Scientist: The target is the laminin G-like domain of human usherin.

Target sequence: MKGIRFIGNGYCKFPSSTHPVNTDFTGIKASFRTKVPEGLIVFAASPGNQEEYFALQLKKGRLYFLFDPQGSPVEVTTTNDHGKQYSDGKWHEIIAIRHQAFGQITLDGIYTGSSAILNGSTVIGDNTGVFLGGLPRSYTILRKDPEIIQKGFVGCLKDVHFMKNYNPSAIWEPLDWQSSEEQINVYNSWEGC

Starting binder: MRRLEAYVIKLGEDFYLIIIFDVDDGGNLTAIASVTYRGSREEAERLSAELYQAVVELLRRSQ

Here is the predicted structure of the unmutated complex.
């Protein structure tokens, strides 16, 4: 399985079981390459008012992992990379981990950041599916502060894995691209990455 | 009595995240320390145990 190319107005939707949000753990690993400094890479949220969610996005060339177990959002970015821009046309690997209200990311295996809230709330609830690369035009993001970008990702995404629960035998499960429910305006040729 | 838990999370081949959590009576976790480590699982588990003991000592000195 190689990966997929997004052109800015596309997305892939996967079943909610791809990473259920009704857990106290979130694990997302992916490699991305882009020359565009903004774009939504991963998004999943509770139905209705999107009270609970997780997301990976680029803003101003920097990668953010965001999540909200219960109305107290956490935003994680790297803090030891001297403001490195990740929209530089090179492949970068993101590993994002949430356990309860604690989040940590690792970029390129060496740059890190972490953040947490004091609130003990632990579970991101139900979701309507896991989106990669963007959202349908009819999908309205209701979350503010921090803003979730509705702009679709322009670039390539590969080696997407999820870790759904923590336990001693937990593994990184590769995304089953054939399980997608929708693939809109995406390009599965490795060429063009 | 509050207790600590150490988590060792595999990030990739020979690559681990170690977190020491303070666990309250309700099971809520507050991260006290975290570190990434490149090496074998056995080395990561050993570092986890060492970090756990260092945190115990630090908290004992603070009380």
């Amino acid at each position: 399985m190689k990966g997929i190319r997004f052109i800015g107005n596309g997305y892939c939707k996967f079943p909610s079981s791809t990473h259920p949000v009704n857990t106290d753990f979130t694990g997302i690993k992916a490699s991305f390459r882009t020359k565009v400094p903004e774009g939504l890479i991963v998004f999943a949220a509770s139905p209705g008012n999107q009270e609970e969610y997780f997301a990976l996005q680029l803003k101003k060339g920097r990668l953010y992992f965001l999540f909200d177990p219960q109305g107290s959002p956490v935003e994680v970015t790297t803090t030891n990379d001297h403001g490195k821009q990740y929209s530089d046309g090179k492949w970068h690997e993101i590993i994002a981990i949430r356990h309860q209200a604690f989040g940590q990311i690792t970029l390129d295996g060496i740059y890190t950041g972490s953040s947490a809230i004091l609130n003990g709330s632990t579970v991101i609830g139900d979701n309507t599916g896991v989106f990669l690369g963007g959202l349908p035009r009819s999908y309205t993001i209701l979350r503010k502060d921090p803003e979730i970008i509705q702009k679709g990702f322009v670039g390539c995404l590969k080696d997407v894995h999820f870790m759904k629960n923590y336990n001693p035998s937990a593994i990184w499960e590769p995304l089953d691209w054939q399980s997608s429910e929708e693939q809109i305006n995406v390009y599965n040729s490795w060429e063009g990455c | 009595m509050r207790r600590l838990e150490a988590y060792v999370i595999k990030l990739g081949e020979d690559f681990y995240l170690i977190i020491i959590f303070d666990v309250d009576d309700g099971g809520n976790l507050t991260a006290i320390a975290s570190v990434t480590y490149r090496g074998s699982r056995e080395e990561a588990e050993r570092l986890s145990a060492e970090l756990y003991q260092a945190v115990v000592e630090l908290l004992r000195r603070s009380q």

Every structure and outcome here is a prediction, and none comes from a binding measurement.

What does Ile9Met/Lys10Leu/Leu29Gln do to the binder?

Colleague: It ranks far lower than the start. Met9 trades the target's Ile97 for His99, and binder Leu17 also loses Ile97. Gln29 hydrogen-bonds to target His99 but drops the backbone bond to Gln100, while Leu10 keeps its own to Trp172. Poorer hydrophobic cover of Ile97 may contribute.

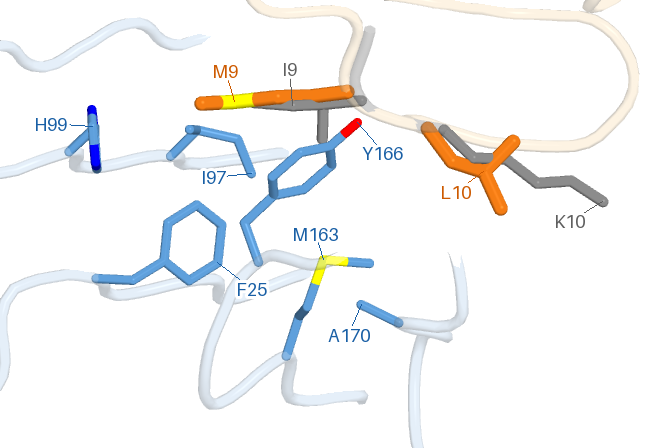
Ile9Met/Lys10Leu near target Phe25, Ile97, His99 and Tyr166, with old side chains gray, new ones orange and target residues blue. These views use one predicted model apiece and draw its polar contacts as dashes; some don't hold up in repeat predictions, and the text doesn't count them.

Scientist: And Tyr7Trp/Phe21Leu/Leu29Lys?

Colleague: That is predicted to be harmful. The larger Trp7, on the binder's first strand, adds contact with target Phe25. However, Leu21 loses the target's Phe102, and Lys29 stops packing against Gln100. Those losses may outweigh the gain.

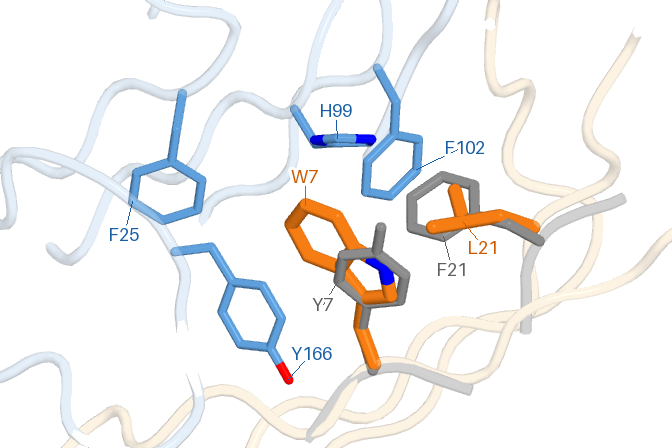
Tyr7Trp/Phe21Leu beside target Phe25, His99, Phe102 and Tyr166.

Scientist: What about Leu17Asp/Gly27Thr?

Colleague: The variant ranks much lower, with no reliable placement on the target. Leu17, on the second strand, normally rests against target Ile97 and Gln104, where burying a charge is probably costly. Threonine may also strain the backbone where Gly27 hydrogen-bonds to target Gln100.

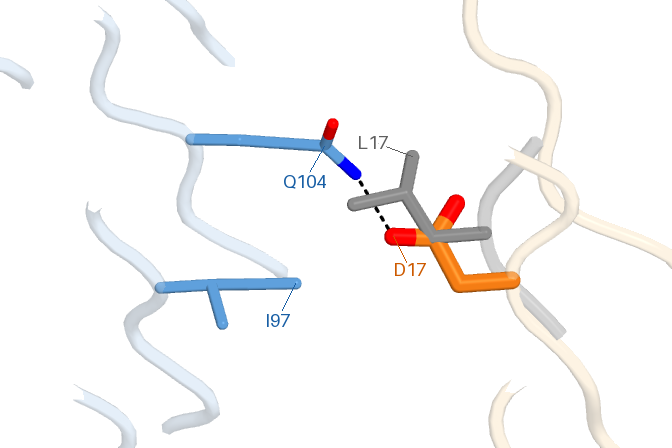
Leu17Asp with target Ile97 and Gln104.

Scientist: How does Leu17Asn/Ile19Met/Ala31Pro fare?

Colleague: It ranks lower. Asn17 hydrogen-bonds to target Gln104, but both it and binder Leu11 lose Ile97. Met19 and Pro31 keep the target's Phe102 and add His99 and Ala116, respectively. The new contacts don't appear to repay the lost hydrophobic packing.

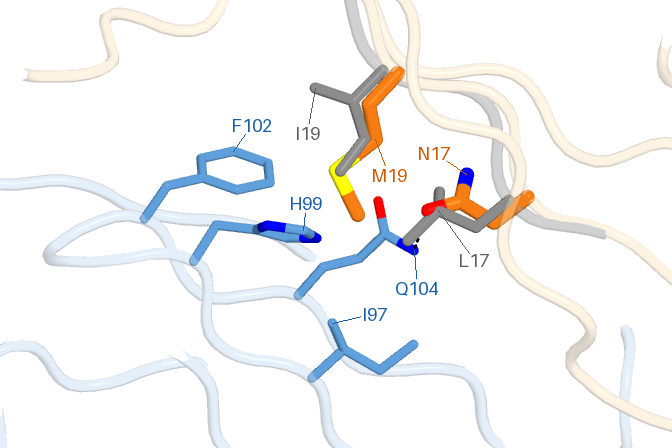
Ile19Met/Leu17Asn among target Ile97, His99, Phe102 and Gln104.

Scientist: What happens with Tyr7Leu/Leu17Gly?

Colleague: The predicted harm is large, and the binder's position becomes uncertain. The changes remove the ring lying against target His99 and Tyr166 and the side chain covering Ile97. Glycine also tends to destabilize strands.

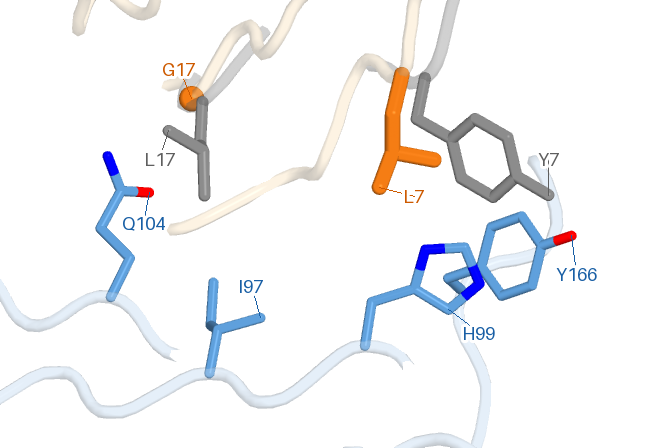
Tyr7Leu/Leu17Gly near target Ile97, His99, Gln104 and Tyr166.

Scientist: And Leu11Gln/Asn28His/Ser34Ile?

Colleague: It ranks far below the start, without a dependable binding mode. Asn28 and Ser34 only graze the target, whereas Leu11 packs against its Ile95 and Ile97. A polar amide on that greasy patch is my main suspect, though it isn't tested alone.

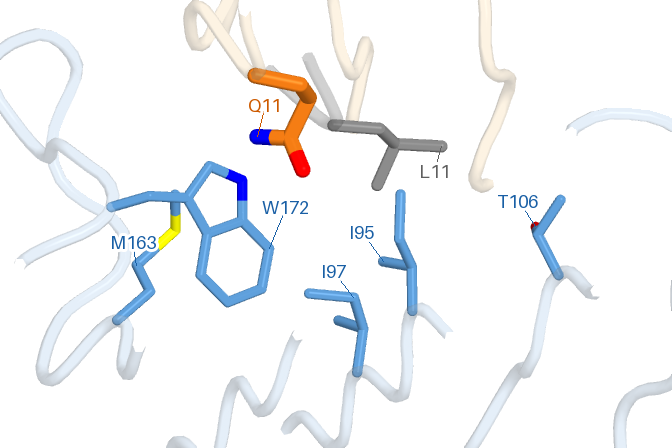
Leu11Gln with target Ile95, Ile97 and Trp172.

Scientist: What does Tyr7Ile/Ile9Thr/Ser34Ile give?

Colleague: Another steep fall in rank, and no trustworthy complex. Ile9 normally sits among the target's Phe25, Ile97 and Tyr166. Threonine keeps its branching but offers less hydrophobic surface, and the neighboring ring at position 7 disappears too.

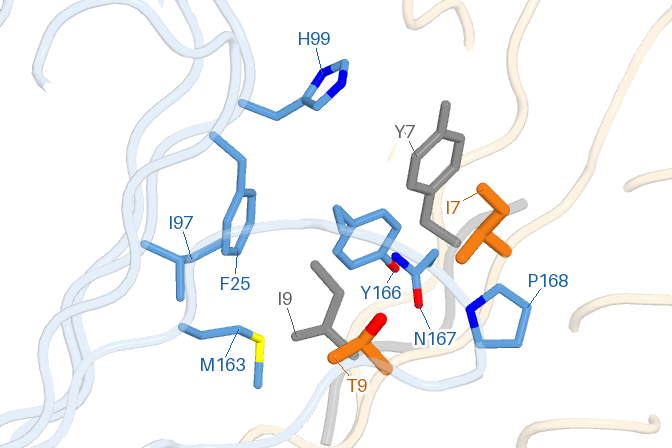
Ile9Thr/Tyr7Ile near target Phe25, Ile97, His99 and Tyr166.

Scientist: How about Leu17Asp/Leu29Phe/Thr36Lys?

Colleague: This is predicted to be very harmful, leaving the docking unresolved. Asp17 again puts charge where leucine meets target Ile97. That makes it hard to judge the bulkier Phe29, replacing a leucine against target His99 and Gln100, or Lys36, at a lightly touching site.

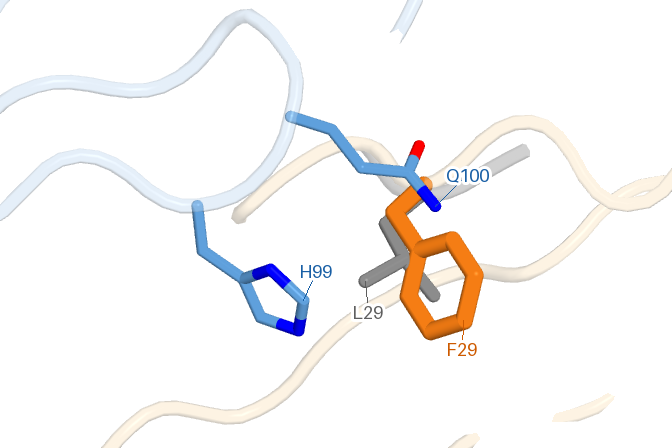
Leu29Phe beside target His99 and Gln100, with the variant laid onto the earlier design's pose.

Scientist: And Phe15Val/Gly27Pro?

Colleague: It ranks much lower, with no convincing fit. Valine has less reach than Phe15, which contacts target Ile95, Thr106 and Gly109. Proline restricts the backbone and lacks an amide hydrogen, so it could upset the bond from position 27 to target Gln100.

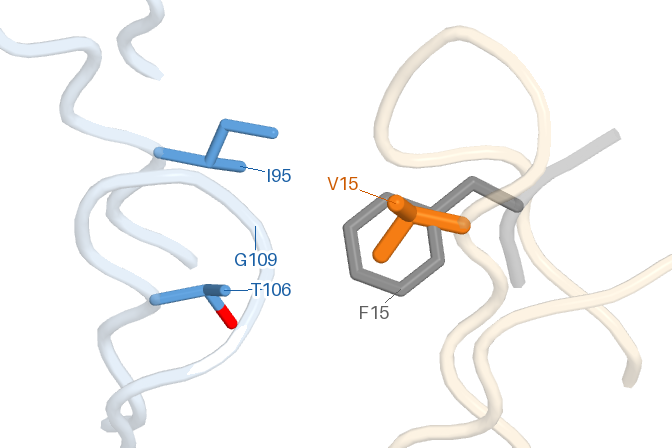
Phe15Val with target Ile95, Thr106 and Gly109.

Scientist: What comes of Phe15Asn/Arg38Ser?

Colleague: A large drop in rank, and the binder finds no clear placement. Asparagine makes a hydrophobic contact site polar, while serine is probably too short to replace Arg38's hydrogen bond to the backbone of target Gly109.

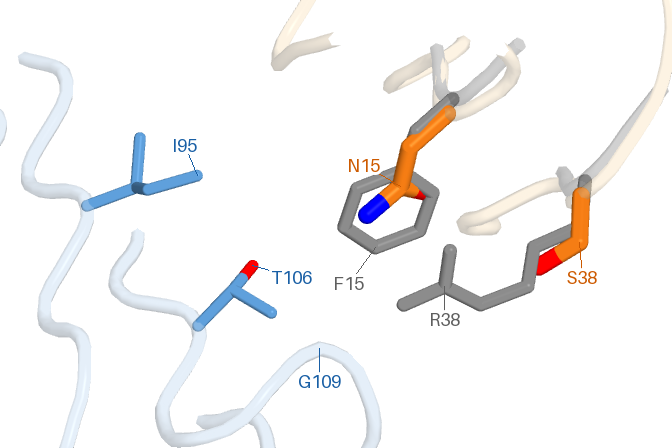
Phe15Asn/Arg38Ser near target Ile95, Thr106 and Gly109.

Scientist: How does Asn28Lys/Thr36Val do?

Colleague: It ranks higher and becomes the working design, carrying both changes forward. On the third strand, Val36 packs against target Thr112, which threonine only brushes, and binder Arg38 gains packing against Gly109. Swapping a hydroxyl for a methyl plausibly suits this spot. Lys28 extends toward the target's Leu118 to Gly120 loop with only faint contact. Their contributions can't be separated.

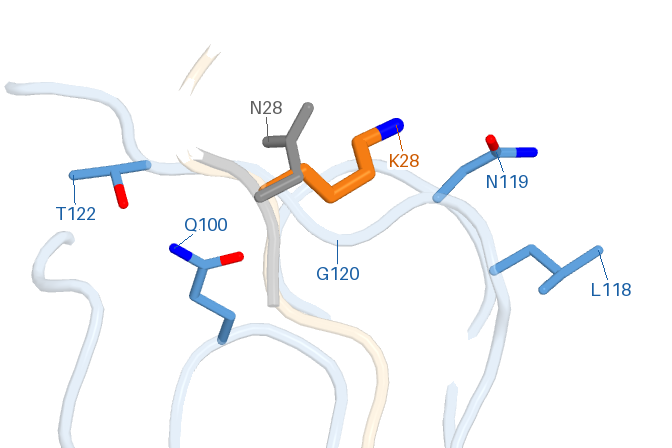
Asn28Lys near target Gln100, Leu118, Asn119, Gly120 and Thr122.

Scientist: What about Ile19Gly/Val36Gln?

Colleague: That ranks far below the working design, and the complex is poorly defined. Gly19 has no side chain to put against target Phe102, and Gln36 replaces the compact contact with Thr112 with a long polar group.

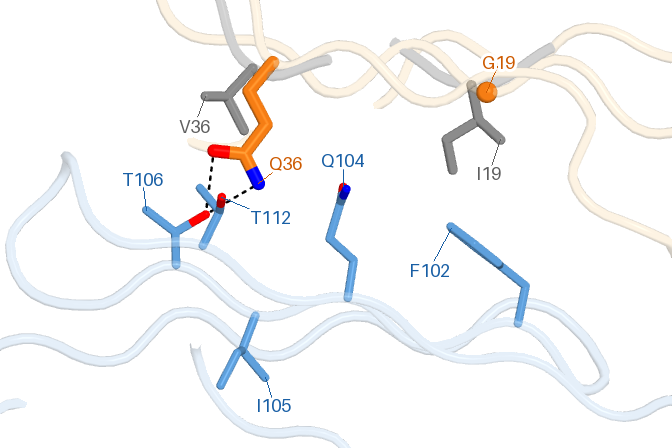
Val36Gln/Ile19Gly near target Phe102, Gln104, Thr106 and Thr112.

Scientist: And Lys10Asp/Ala31Leu?

Colleague: It is predicted to be strongly harmful, with no settled binding mode. Lys10 bonds to target Trp172 through its backbone, which aspartate could do too, though it favors strands less. Leucine might crowd the target's Phe102, where little Ala31 fits.

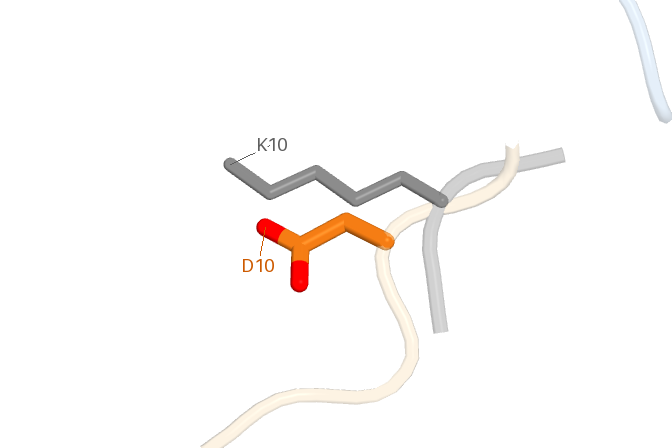
Lys10Asp, with no target residue close enough to be drawn.

Scientist: Where does Leu11Val/Lys28Phe/Val36Phe rank?

Colleague: Far lower, and its placement is unreliable. The shorter Val11 may fall short of target Ile95 and Ile97, or disturb the backbone bonds to Lys29 and Trp172. The new rings may be too bulky, especially beside target Thr112.

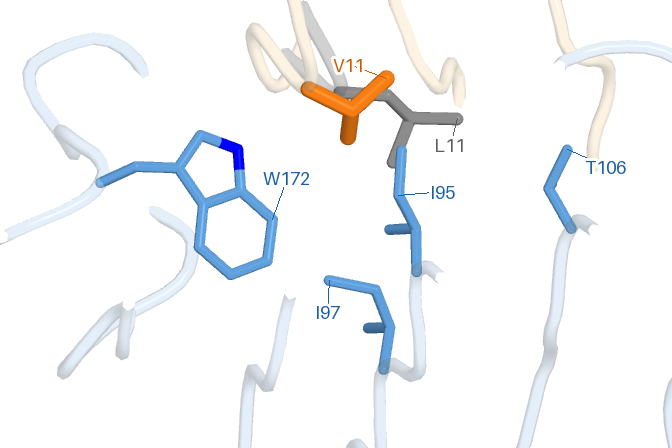
Leu11Val with target Ile95, Ile97, Thr106 and Trp172.

Scientist: What does Lys10Arg/Leu17Ile/Lys28Leu do?

Colleague: It ranks lower. Arg10 and Ile17 preserve the old contacts, and Leu28 still only skims the target. Elsewhere, the binder gains contacts with Leu118 and Pro168, but its Ile9 loses Ile97 and its Val36 loses Thr112. Even conservative changes may shift the packing.

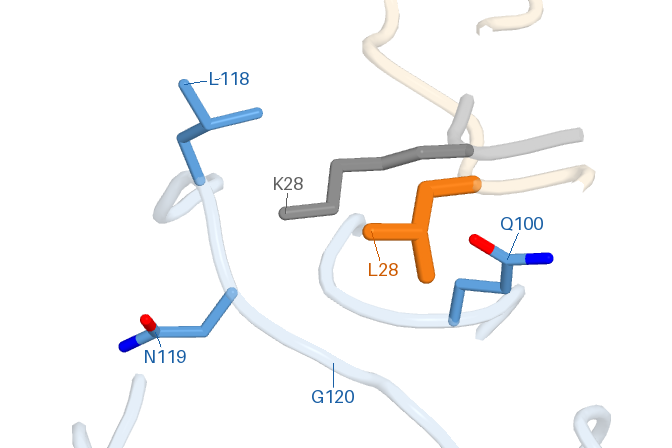
Lys28Leu near target Gln100, Leu118, Asn119 and Gly120.

Scientist: And Tyr7Phe/Leu11Arg/Phe15Met?

Colleague: The rank falls sharply, and no credible complex emerges. Phe7 keeps a ring and Met15 stays hydrophobic, so the likeliest cause is Arg11, which puts a charge where leucine meets target Ile95 and Ile97.

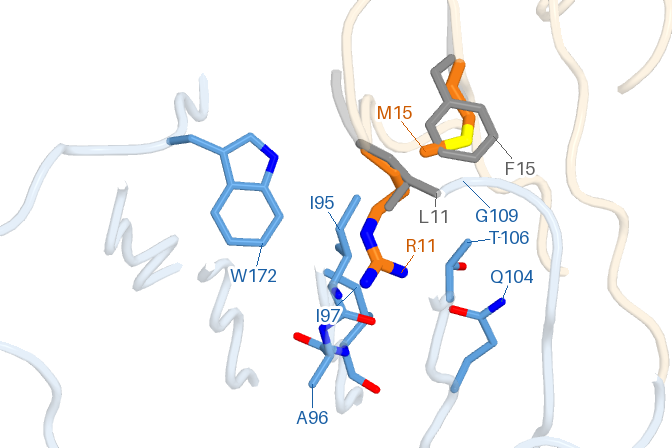
Leu11Arg/Phe15Met near target Ile95, Ile97, Thr106 and Gly109, with the variant laid onto the earlier design's pose.

Scientist: How about Tyr7His/Phe15Leu/Ser62Ala?

Colleague: It is predicted to be helpful, so all three changes join the working design. His7 keeps tyrosine's contacts with target His99 and Tyr166. Leu15 only grazes the patch phenylalanine covers, and binder Arg38 loses its packing against Gly109. Position 62, in the helix, has no lasting target contact before or after. These contacts don't explain the gain.

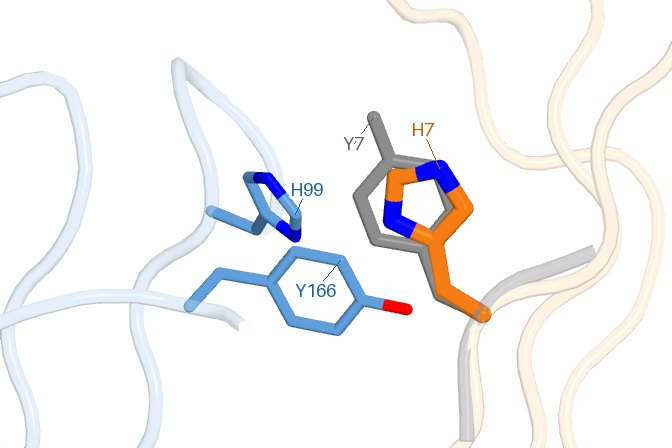
Tyr7His with target His99 and Tyr166.

Scientist: Which design is best overall?

Colleague: That last one, combining Tyr7His/Phe15Leu/Asn28Lys/Thr36Val/Ser62Ala. It ranks far above the start, with a confidently predicted interface. In this model, Lys28 also hydrogen-bonds to the backbone of target Gly120 and rests against Thr122.

Final binder: MRRLEAHVIKLGEDLYLIIIFDVDDGGKLTAIASVVYRGSREEAERLSAELYQAVVELLRRAQ

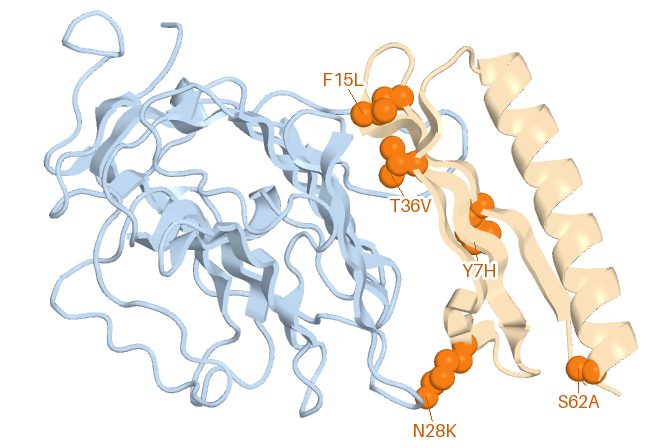
The whole final complex, with the target pale blue, the binder pale orange and side chains that differ from the start as orange spheres.

Scientist: So what does this target want from a binder?

Colleague: The predictions favor a sheet presenting hydrophobic side chains. Binder Ile9, Leu11 and Leu17 cover target Ile97, while Ile19, Phe21 and a small Ala31 gather around Phe102. Backbone hydrogen bonds secure the edges, from binder positions 10 and 11 to target Trp172 and Lys29, and from Gly27 and Leu29 to Gln100.

Around that core, the best design has histidine at 7, leucine at 15, a compact valine at 36, and long Lys28 and Arg38 side chains reaching the target's backbone. Because changes always come in groups, individual preferences remain inferences. The predictions argue against polar or charged residues at 11 and 17, glycine at 17 or 19, replacing Gly27, and large side chains at 31 or 36.